Substitutions in a nanobody against a bacterial RNA methyltransferase

The target is a bacterial RNA methyltransferase, possibly a single domain of it: MAYAENDGQRIRDALGDRDDVEEKGMFGGLCFMVRGHMAVGLTAAELMVRVGPDAWEAALAEPFARQMDFTGKSMKGFVYVDPAGWSAKKDLAKWVACGVAHAEKLADED

The starting nanobody, numbered sequentially along the chain rather than by an antibody scheme: QVQLVESGGGLVQPGRSLRLSCAASGYDIRGLFLAWYRQAPGKQRELVASITDEGTTNYADSVKGRFTISRDNGKNTVYLQMNSLKPEDTAVYYCNVIFFDYWGQGTQVTVSS

Modelled complex:
């Protein structure tokens, strides 16, 4: 099931006027790349945020956040956030900022 | 639009090797996480190996030490080197961009005992 176009626009709005963002859309998902690194992604059911290993434990403690698991293995540094966790504009902006911050950190280390 | 095309499968005897390729077109795989999954008849798809944008790899316990995932961003391709193949490795192998639920047609690997 594909992501909602309005949800994608909400993420674009939260990212603001940046010239270092690339959108990669495929197969019903949408991923926002910041300086070549995955920052935030969107499916029909979840927001994916790359918070990084240092922020991971704190991010998982947030309401509606959960581990991103693939076949029983957690992806350290990533969280899924259920829709209730980003339904408010301010909550979405917080999660987008987390993903952007980590992507910028990775780019600085390149 | 985006295509992921798996190749390199076949019928081999136990103990032999195969190298699978997954060529991406329509999209640049840089910055993305890639994986190989497999599905044997009557079983659920399972993760075999994954590789991050930074080259960090992860493997299912059943293949660790025998299989190697790698990527060549310049060729927009991800590989799975499968050594010491066993009959239990028989499955259709799919490549996948992690996070996105896209499954190509796959490539059949059959290890005949």
């Amino acid at each position: 099931m594909a992501y909602a176009e309005n949800d994608g626009q909400r993420i674009r709005d939260a990212l603001g006027d940046r010239d270092d963002v690339e959108e990669k859309g495929m197969f019903g998902g949408l991923c926002f790349m910041v300086r070549g690194h995955m920052a935030v992604g969107l499916t029909a059911a979840e927001l994916m945020v790359r918070v990084g290993p240092d922020a991971w434990e704190a991010a998982l403690a947030e309401p509606f956040a959960r581990q991103m698991d693939f076949t029983g293995k957690s992806m350290k540094g990533f969280v899924y956030v259920d829709p209730a966790g980003w339904s408010a504009k301010k909550d979405l902006a917080k999660w987008v900022a987390c993903g952007v911050a980590h992507a910028e950190k990775l780019a600085d280390e390149d | 639009q985006v295509q992921l095309v798996e190749s390199g499968g076949g019928l081999v005897q136990p103990g032999r090797s195969l190298r699978l390729s997954c060529a991406a077109s329509g999209y640049d795989i840089r910055g993305l996480f890639l994986a190989w999954y497999r599905q044997a008849p009557g079983k659920q798809r399972e993760l075999v190996a994954s590789i991050t944008d930074e080259g960090t790899t992860n493997y299912a316990d059943s293949v660790k030490g025998r299989f190697t995932i790698s990527r060549d961003n310049g060729k927009n391709t991800v590989y799975l080197q499968m050594n010491s193949l066993k009959p239990e490795d028989t499955a259709v192998y799919y490549c996948n961009v992690i996070f996105f639920d896209y499954w190509g047609q796959g490539t059949q690997v059959t290890v005949s005992s």

Every structure and effect on binding described here is a computed estimate, presumably reasonable but not measured.

The first mutant is G31Y+I98M+F99V. In CDR1, G31 only grazes the target. In CDR3, I98 rests on target F70 and M75, and F99 nestles among target G41, L42, T43, M48, M68 and Y80. The G31Y+I98M+F99V variant is predicted to bind the target worse. Y31 reaches target K24 and M33, but M98 keeps only F70 and V99 only M48. Valine is probably too small for the space the ring filled, though the other substitutions may share the blame.

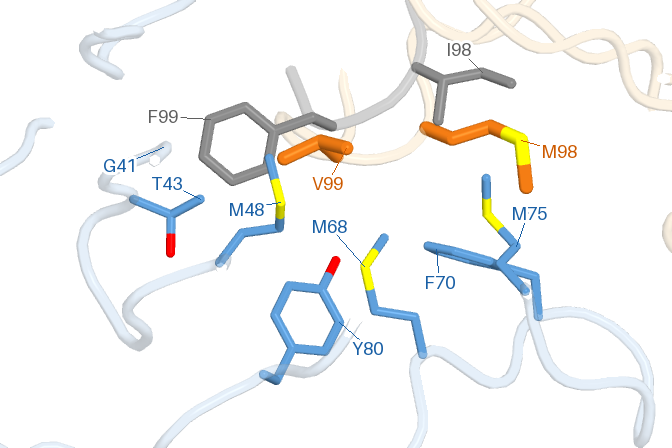
F99V and I98M near target M48, M68, F70 and M75, with old side chains gray, new ones orange and target residues blue. These views use one predicted model apiece and draw its polar contacts as dashes; the text follows the consensus of the predictions, so the two can differ.

Y27L+L32V+F33Y alters CDR1. Y27 lies against target K24 and M26 and hydrogen-bonds to the G25 backbone, L32 touches target K24 and M33, and F33 sits against target M38, R50, M75 and F78. With Y27L+L32V+F33Y in place, predicted binding is weaker than for the parent sequence. Y33 keeps those neighbors and adds a hydrogen bond to R50, but L27 retains only K24, V32 hardly reaches the target, and the binder shifts. The smaller side chains at 27 and 32 may cost more than the new bond returns.

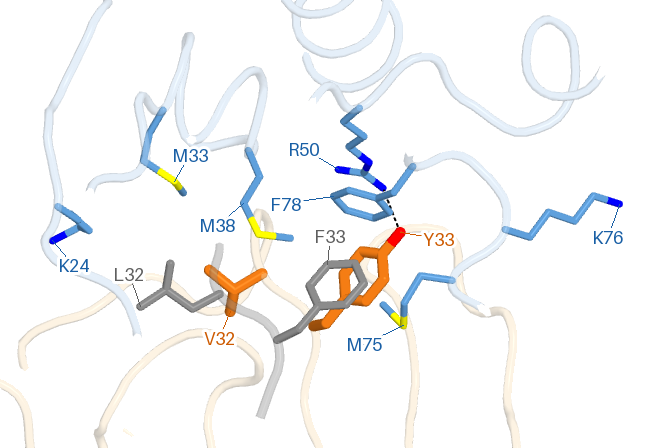
F33Y and L32V with target K24, M33, M38, R50 and F78.

N58D+F99W+Y102H changes N58 in CDR2, which just brushes target K73, the well-enclosed F99, and Y102 in CDR3, which leans on target F27. According to the prediction, N58D+F99W+Y102H makes the binder no better or worse at holding the target, and the parent sequence stays. D58 forms a salt bridge with K73, and H102 still meets F27. W99 keeps target G41 and M48 while trading its other partners for C31, M38 and F78. The site seems able to house a larger ring, although a gain at one position could mask a loss at another.

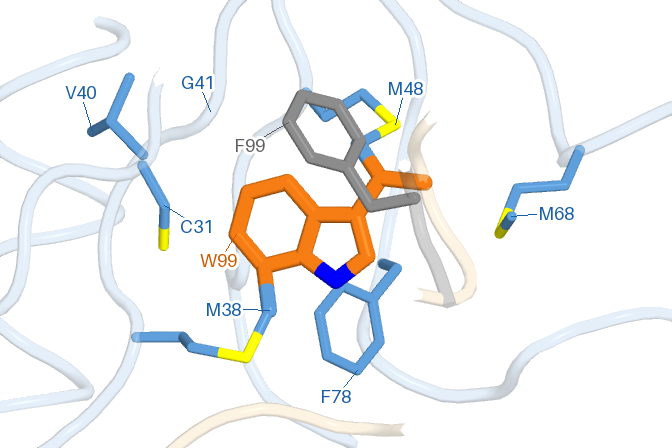
F99W among target C31, M38, G41, M48 and F78.

Y27H+D53W+I98S touches all three loops: Y27 on the target's K24–M26 strand, D53 in a salt bridge with target R50, and I98 on target F70 and M75. With Y27H+D53W+I98S, this binder is expected to grip the target far worse. The prediction finds no reliable placement for it, so there are no new contacts to read. Giving up a charge pair and a hydrophobic contact together is a plausible cause.

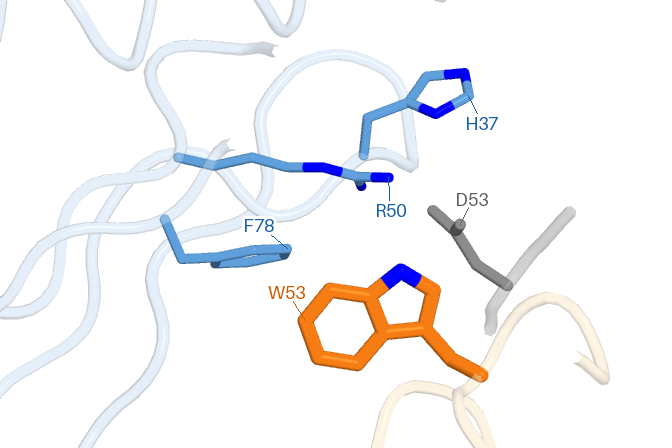
D53W near target H37, R50 and F78.

T52D+N58D adds acidic residues to CDR2, where T52 has no consistent target contact and N58 skims target K73. After T52D+N58D, the binder is predicted to hold on more tightly than the parent sequence does, and this mutant becomes the parent. D52 finds no steady partner either, while D58 pairs with K73. That salt bridge is the likeliest explanation, but N58D is not tested alone, and it brought no net gain alongside F99W and Y102H.

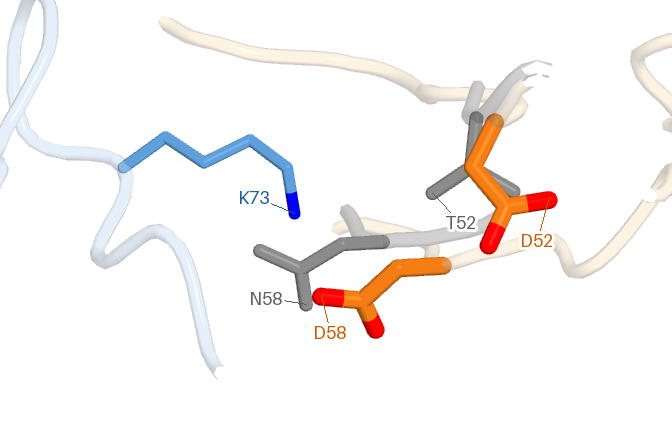
N58D and T52D, with target K73.

F33R replaces the ring that lies against target M38, R50, M75 and F78. Following F33R, this binder is computed to bind far more weakly. No trustworthy complex emerges, and here a single substitution is responsible. Arginine would bring a positive charge into a largely hydrophobic patch beside the target's own R50, which probably repels it.

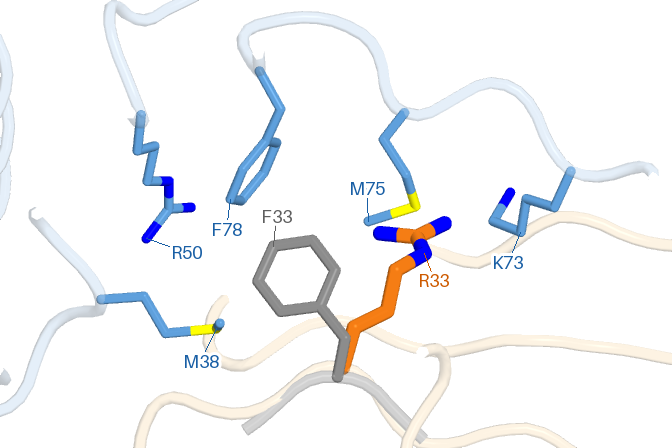
F33R laid onto the parent's pose, with target M38, R50, M75 and F78.

In D28E+F100Y, the residues replaced are D28 in CDR1, whose backbone hydrogen-bonds to target K24, and F100 in CDR3, which covers target K24, G25, M26, G29 and C31. The D28E+F100Y variant binds the target worse in the prediction. E28 preserves the backbone bond. Y100 exchanges K24 and G25 for target F27 and L30, and hydrogen-bonds to the L30 backbone. These contacts do not explain the decline.

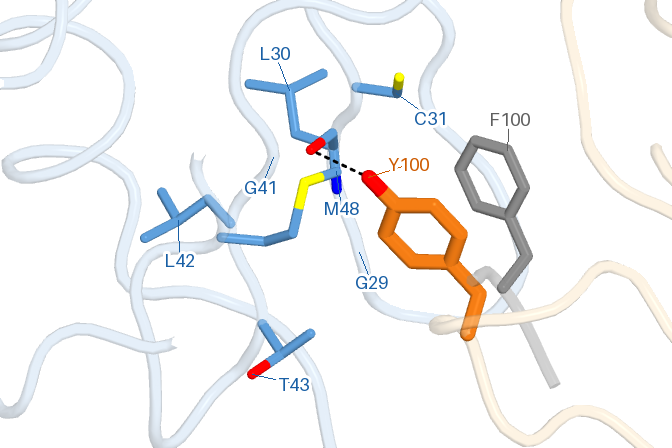
F100Y beside target G29, L30 and C31.

D28Y+F99L also changes D28, bonded to target K24, along with F99, which in this parent contacts target C31, M38, G41, T43, M48 and M68. With D28Y+F99L in place, modelled binding is far weaker than for the parent sequence. Y28 has no stable contact. L99 gains target F70 and a backbone hydrogen bond with target F27, but loses C31, G41 and T43. Leucine seems to leave part of the pocket empty, and losing the K24 bond may compound that.

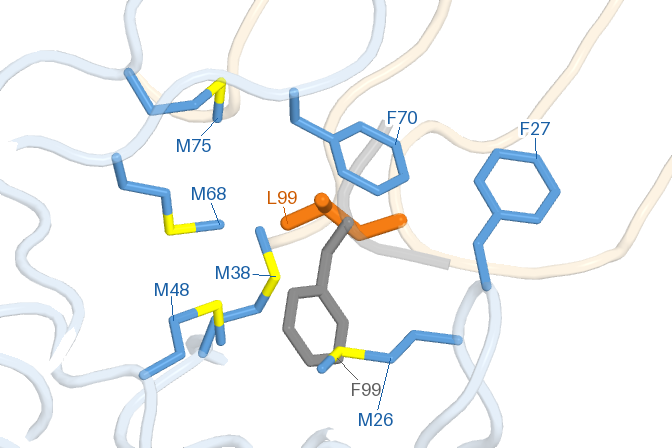
F99L with target F27, M38, M48, M68 and F70.

I98L+F100G acts on either side of binder F99, where I98 touches target F70 and M75 and F100 spans the target's K24–C31 stretch. According to the prediction, I98L+F100G makes the binder worse at holding the target. L98 keeps both partners, whereas G100 only grazes target F27, and the binder moves. Removing the side chain at 100 is the more likely cause, since glycine offers almost no packing surface and can loosen the loop.

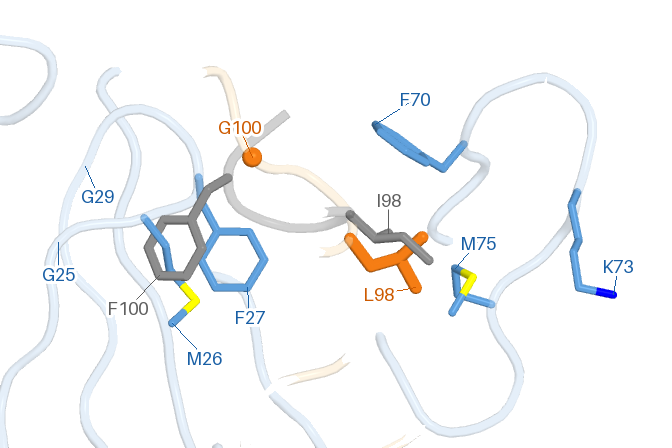
F100G and I98L with target M26, F27, G29, F70 and M75.

Y27F+G31N+L32D returns to CDR1. In this parent, Y27 contacts target K24 and M26, G31 lightly touches target M33, G36 and M38, and L32 rests on K24. With Y27F+G31N+L32D, this binder is predicted to grip the target worse. N31 hydrogen-bonds to the G36 backbone, but F27 of the binder has no steady contact, D32 forms no salt bridge with K24, and the binding position shifts. A short, charged side chain probably fits poorly at 32, among the target's methionines.

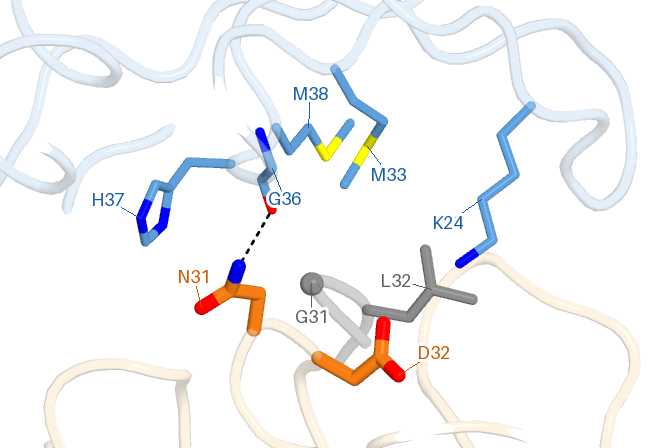
G31N and L32D with target K24, M33, G36 and M38.

E54D shortens a CDR2 side chain that lies close to the like charge of target E109. After E54D, the binder is expected to hold on more tightly than the parent sequence does, and the substitution is carried forward. D54 makes no steady target contact, and binder F99 picks up target G29. The gain probably comes from drawing the negative charge back from E109, so removing an unfavorable contact can be useful in itself.

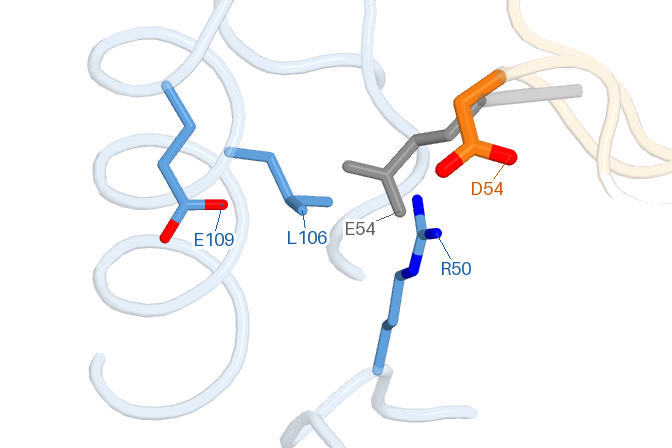
E54D near target R50, L106 and E109.

D28E+F100L replaces D28, with its backbone bond to target K24, and F100, now resting on target M26 and G29. Following D28E+F100L, predicted binding is far weaker. L100 meets target K24 and C31 instead, E28 loses the bond, and the binder shifts, with its L32 leaving target K24 and M33. Because E28 kept that bond alongside Y100, the leucine may be what unsettles CDR1, although neither substitution is isolated.

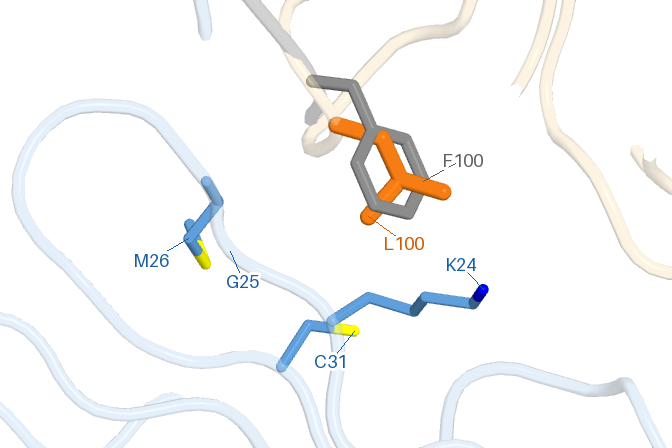
F100L with target K24, G25, M26 and C31, the old binder laid onto the new pose.

D28P+F100D+Y102L changes the same two positions, which face target K24, M26 and G29, together with Y102 on target F27. The D28P+F100D+Y102L variant is computed to bind the target far worse. It yields no dependable binding geometry. Proline constrains the backbone and lacks an amide hydrogen, and aspartate puts a charge against a nonpolar surface, so either could be responsible.

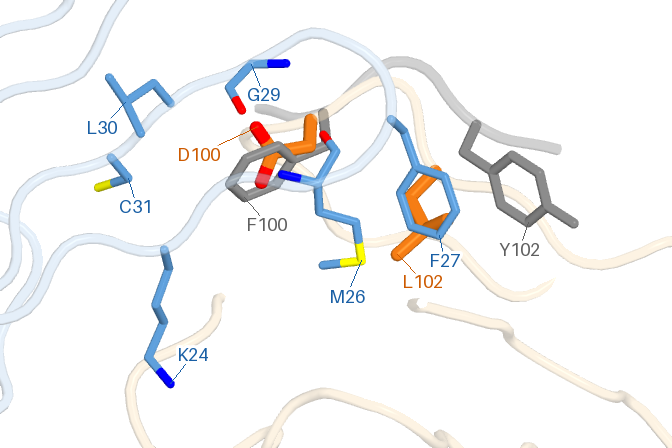
F100D and Y102L laid onto the parent's pose, with target M26, F27, G29 and C31.

F33L+D58N+F99L alters F33 on target M38, R50, M75 and F78, D58 in its salt bridge with target K73, and F99 in the pocket around target G41 and M48. With F33L+D58N+F99L in place, predicted binding is far weaker than for the parent sequence. L33 loses only R50, but N58 has no steady partner and L99 touches just M38 and M48. The broken charge pair and underfilled pocket are the likeliest causes, in line with earlier mutants at 58 and 99.

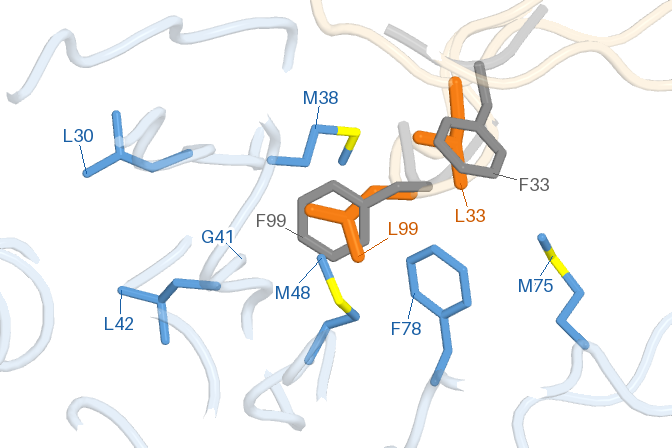
F99L and F33L with target M38, G41, M48, M75 and F78.

F100I on its own replaces the ring lying on target M26 and G29. According to the prediction, F100I makes the binder far worse at holding the target. I100 scarcely reaches M26. Binder D28 also loses its bond to target K24, and binder L32 leaves target K24 and M33. In this sequence, the ring appears to help seat CDR1 as well as making its own contacts.

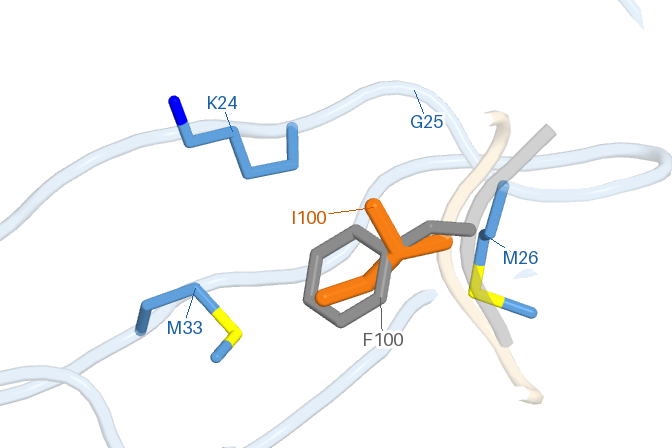
F100I with target K24, G25, M26 and M33, the old binder laid onto the new pose.

F33L+F100I+Y102K combines changes at F33, against target M38, R50, M75 and F78, at F100, on target M26 and G29, and at Y102, on target F27. With F33L+F100I+Y102K, this binder is predicted to grip the target better, and it becomes the parent sequence. L33 keeps M38 and F78, I100 settles on target M26, G28 and G29, and K102 lies along target F27 and G28. Binder L32 gains target M26 and C31, and the backbone of binder R30 bonds to target K24. Since F100I alone is strongly unfavorable, its effect evidently depends on its companions. They may let the loops repack, but no single substitution can take the credit.

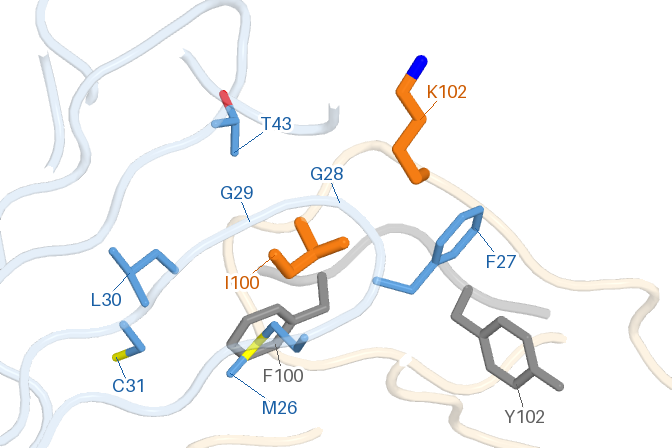
F100I and Y102K with target M26, F27, G28 and G29.

This mutant is the best design overall. It carries F33L+T52D+E54D+N58D+F100I+Y102K and is predicted to bind far better than the starting nanobody, with a confidently modelled interface.

Its sequence is: QVQLVESGGGLVQPGRSLRLSCAASGYDIRGLLLAWYRQAPGKQRELVASIDDDGTTDYADSVKGRFTISRDNGKNTVYLQMNSLKPEDTAVYYCNVIFIDKWGQGTQVTVSS

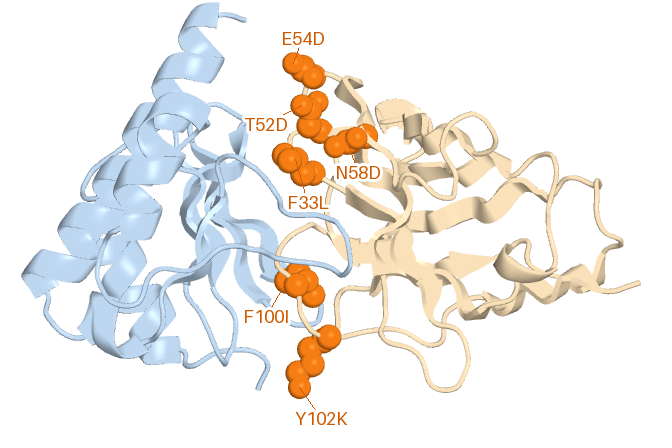
The final complex, with the target pale blue, the binder pale orange and side chains that differ from the start as orange spheres.

The predictions favor a hydrophobic center with well-matched charges around it. Binder position 99 suits a large aromatic ring in the pocket formed by target C31, M38, G41, M48 and M68. Phenylalanine is retained and tryptophan seems tolerated, while valine and leucine appear only in weaker mutants. Position 33 favors a hydrophobic side chain against target M38 and F78, and I98 covers target M68 and M75. Along the target's K24–C31 stretch, the favored arrangement keeps binder Y27, L32 and the backbone bond from D28. Position 100 suits phenylalanine, or isoleucine when accompanied by L33 and K102. In CDR2, the predictions favor D53 paired with target R50, D58 paired with target K73, and the shorter aspartate at 54, clear of target E109.

They disfavor arginine at 33, small or charged residues at 32 and 100, and shrinking the side chain at 99. An added hydrogen bond does not by itself signal better predicted binding, and a substitution at 100 is best judged together with the residues at 33 and 102.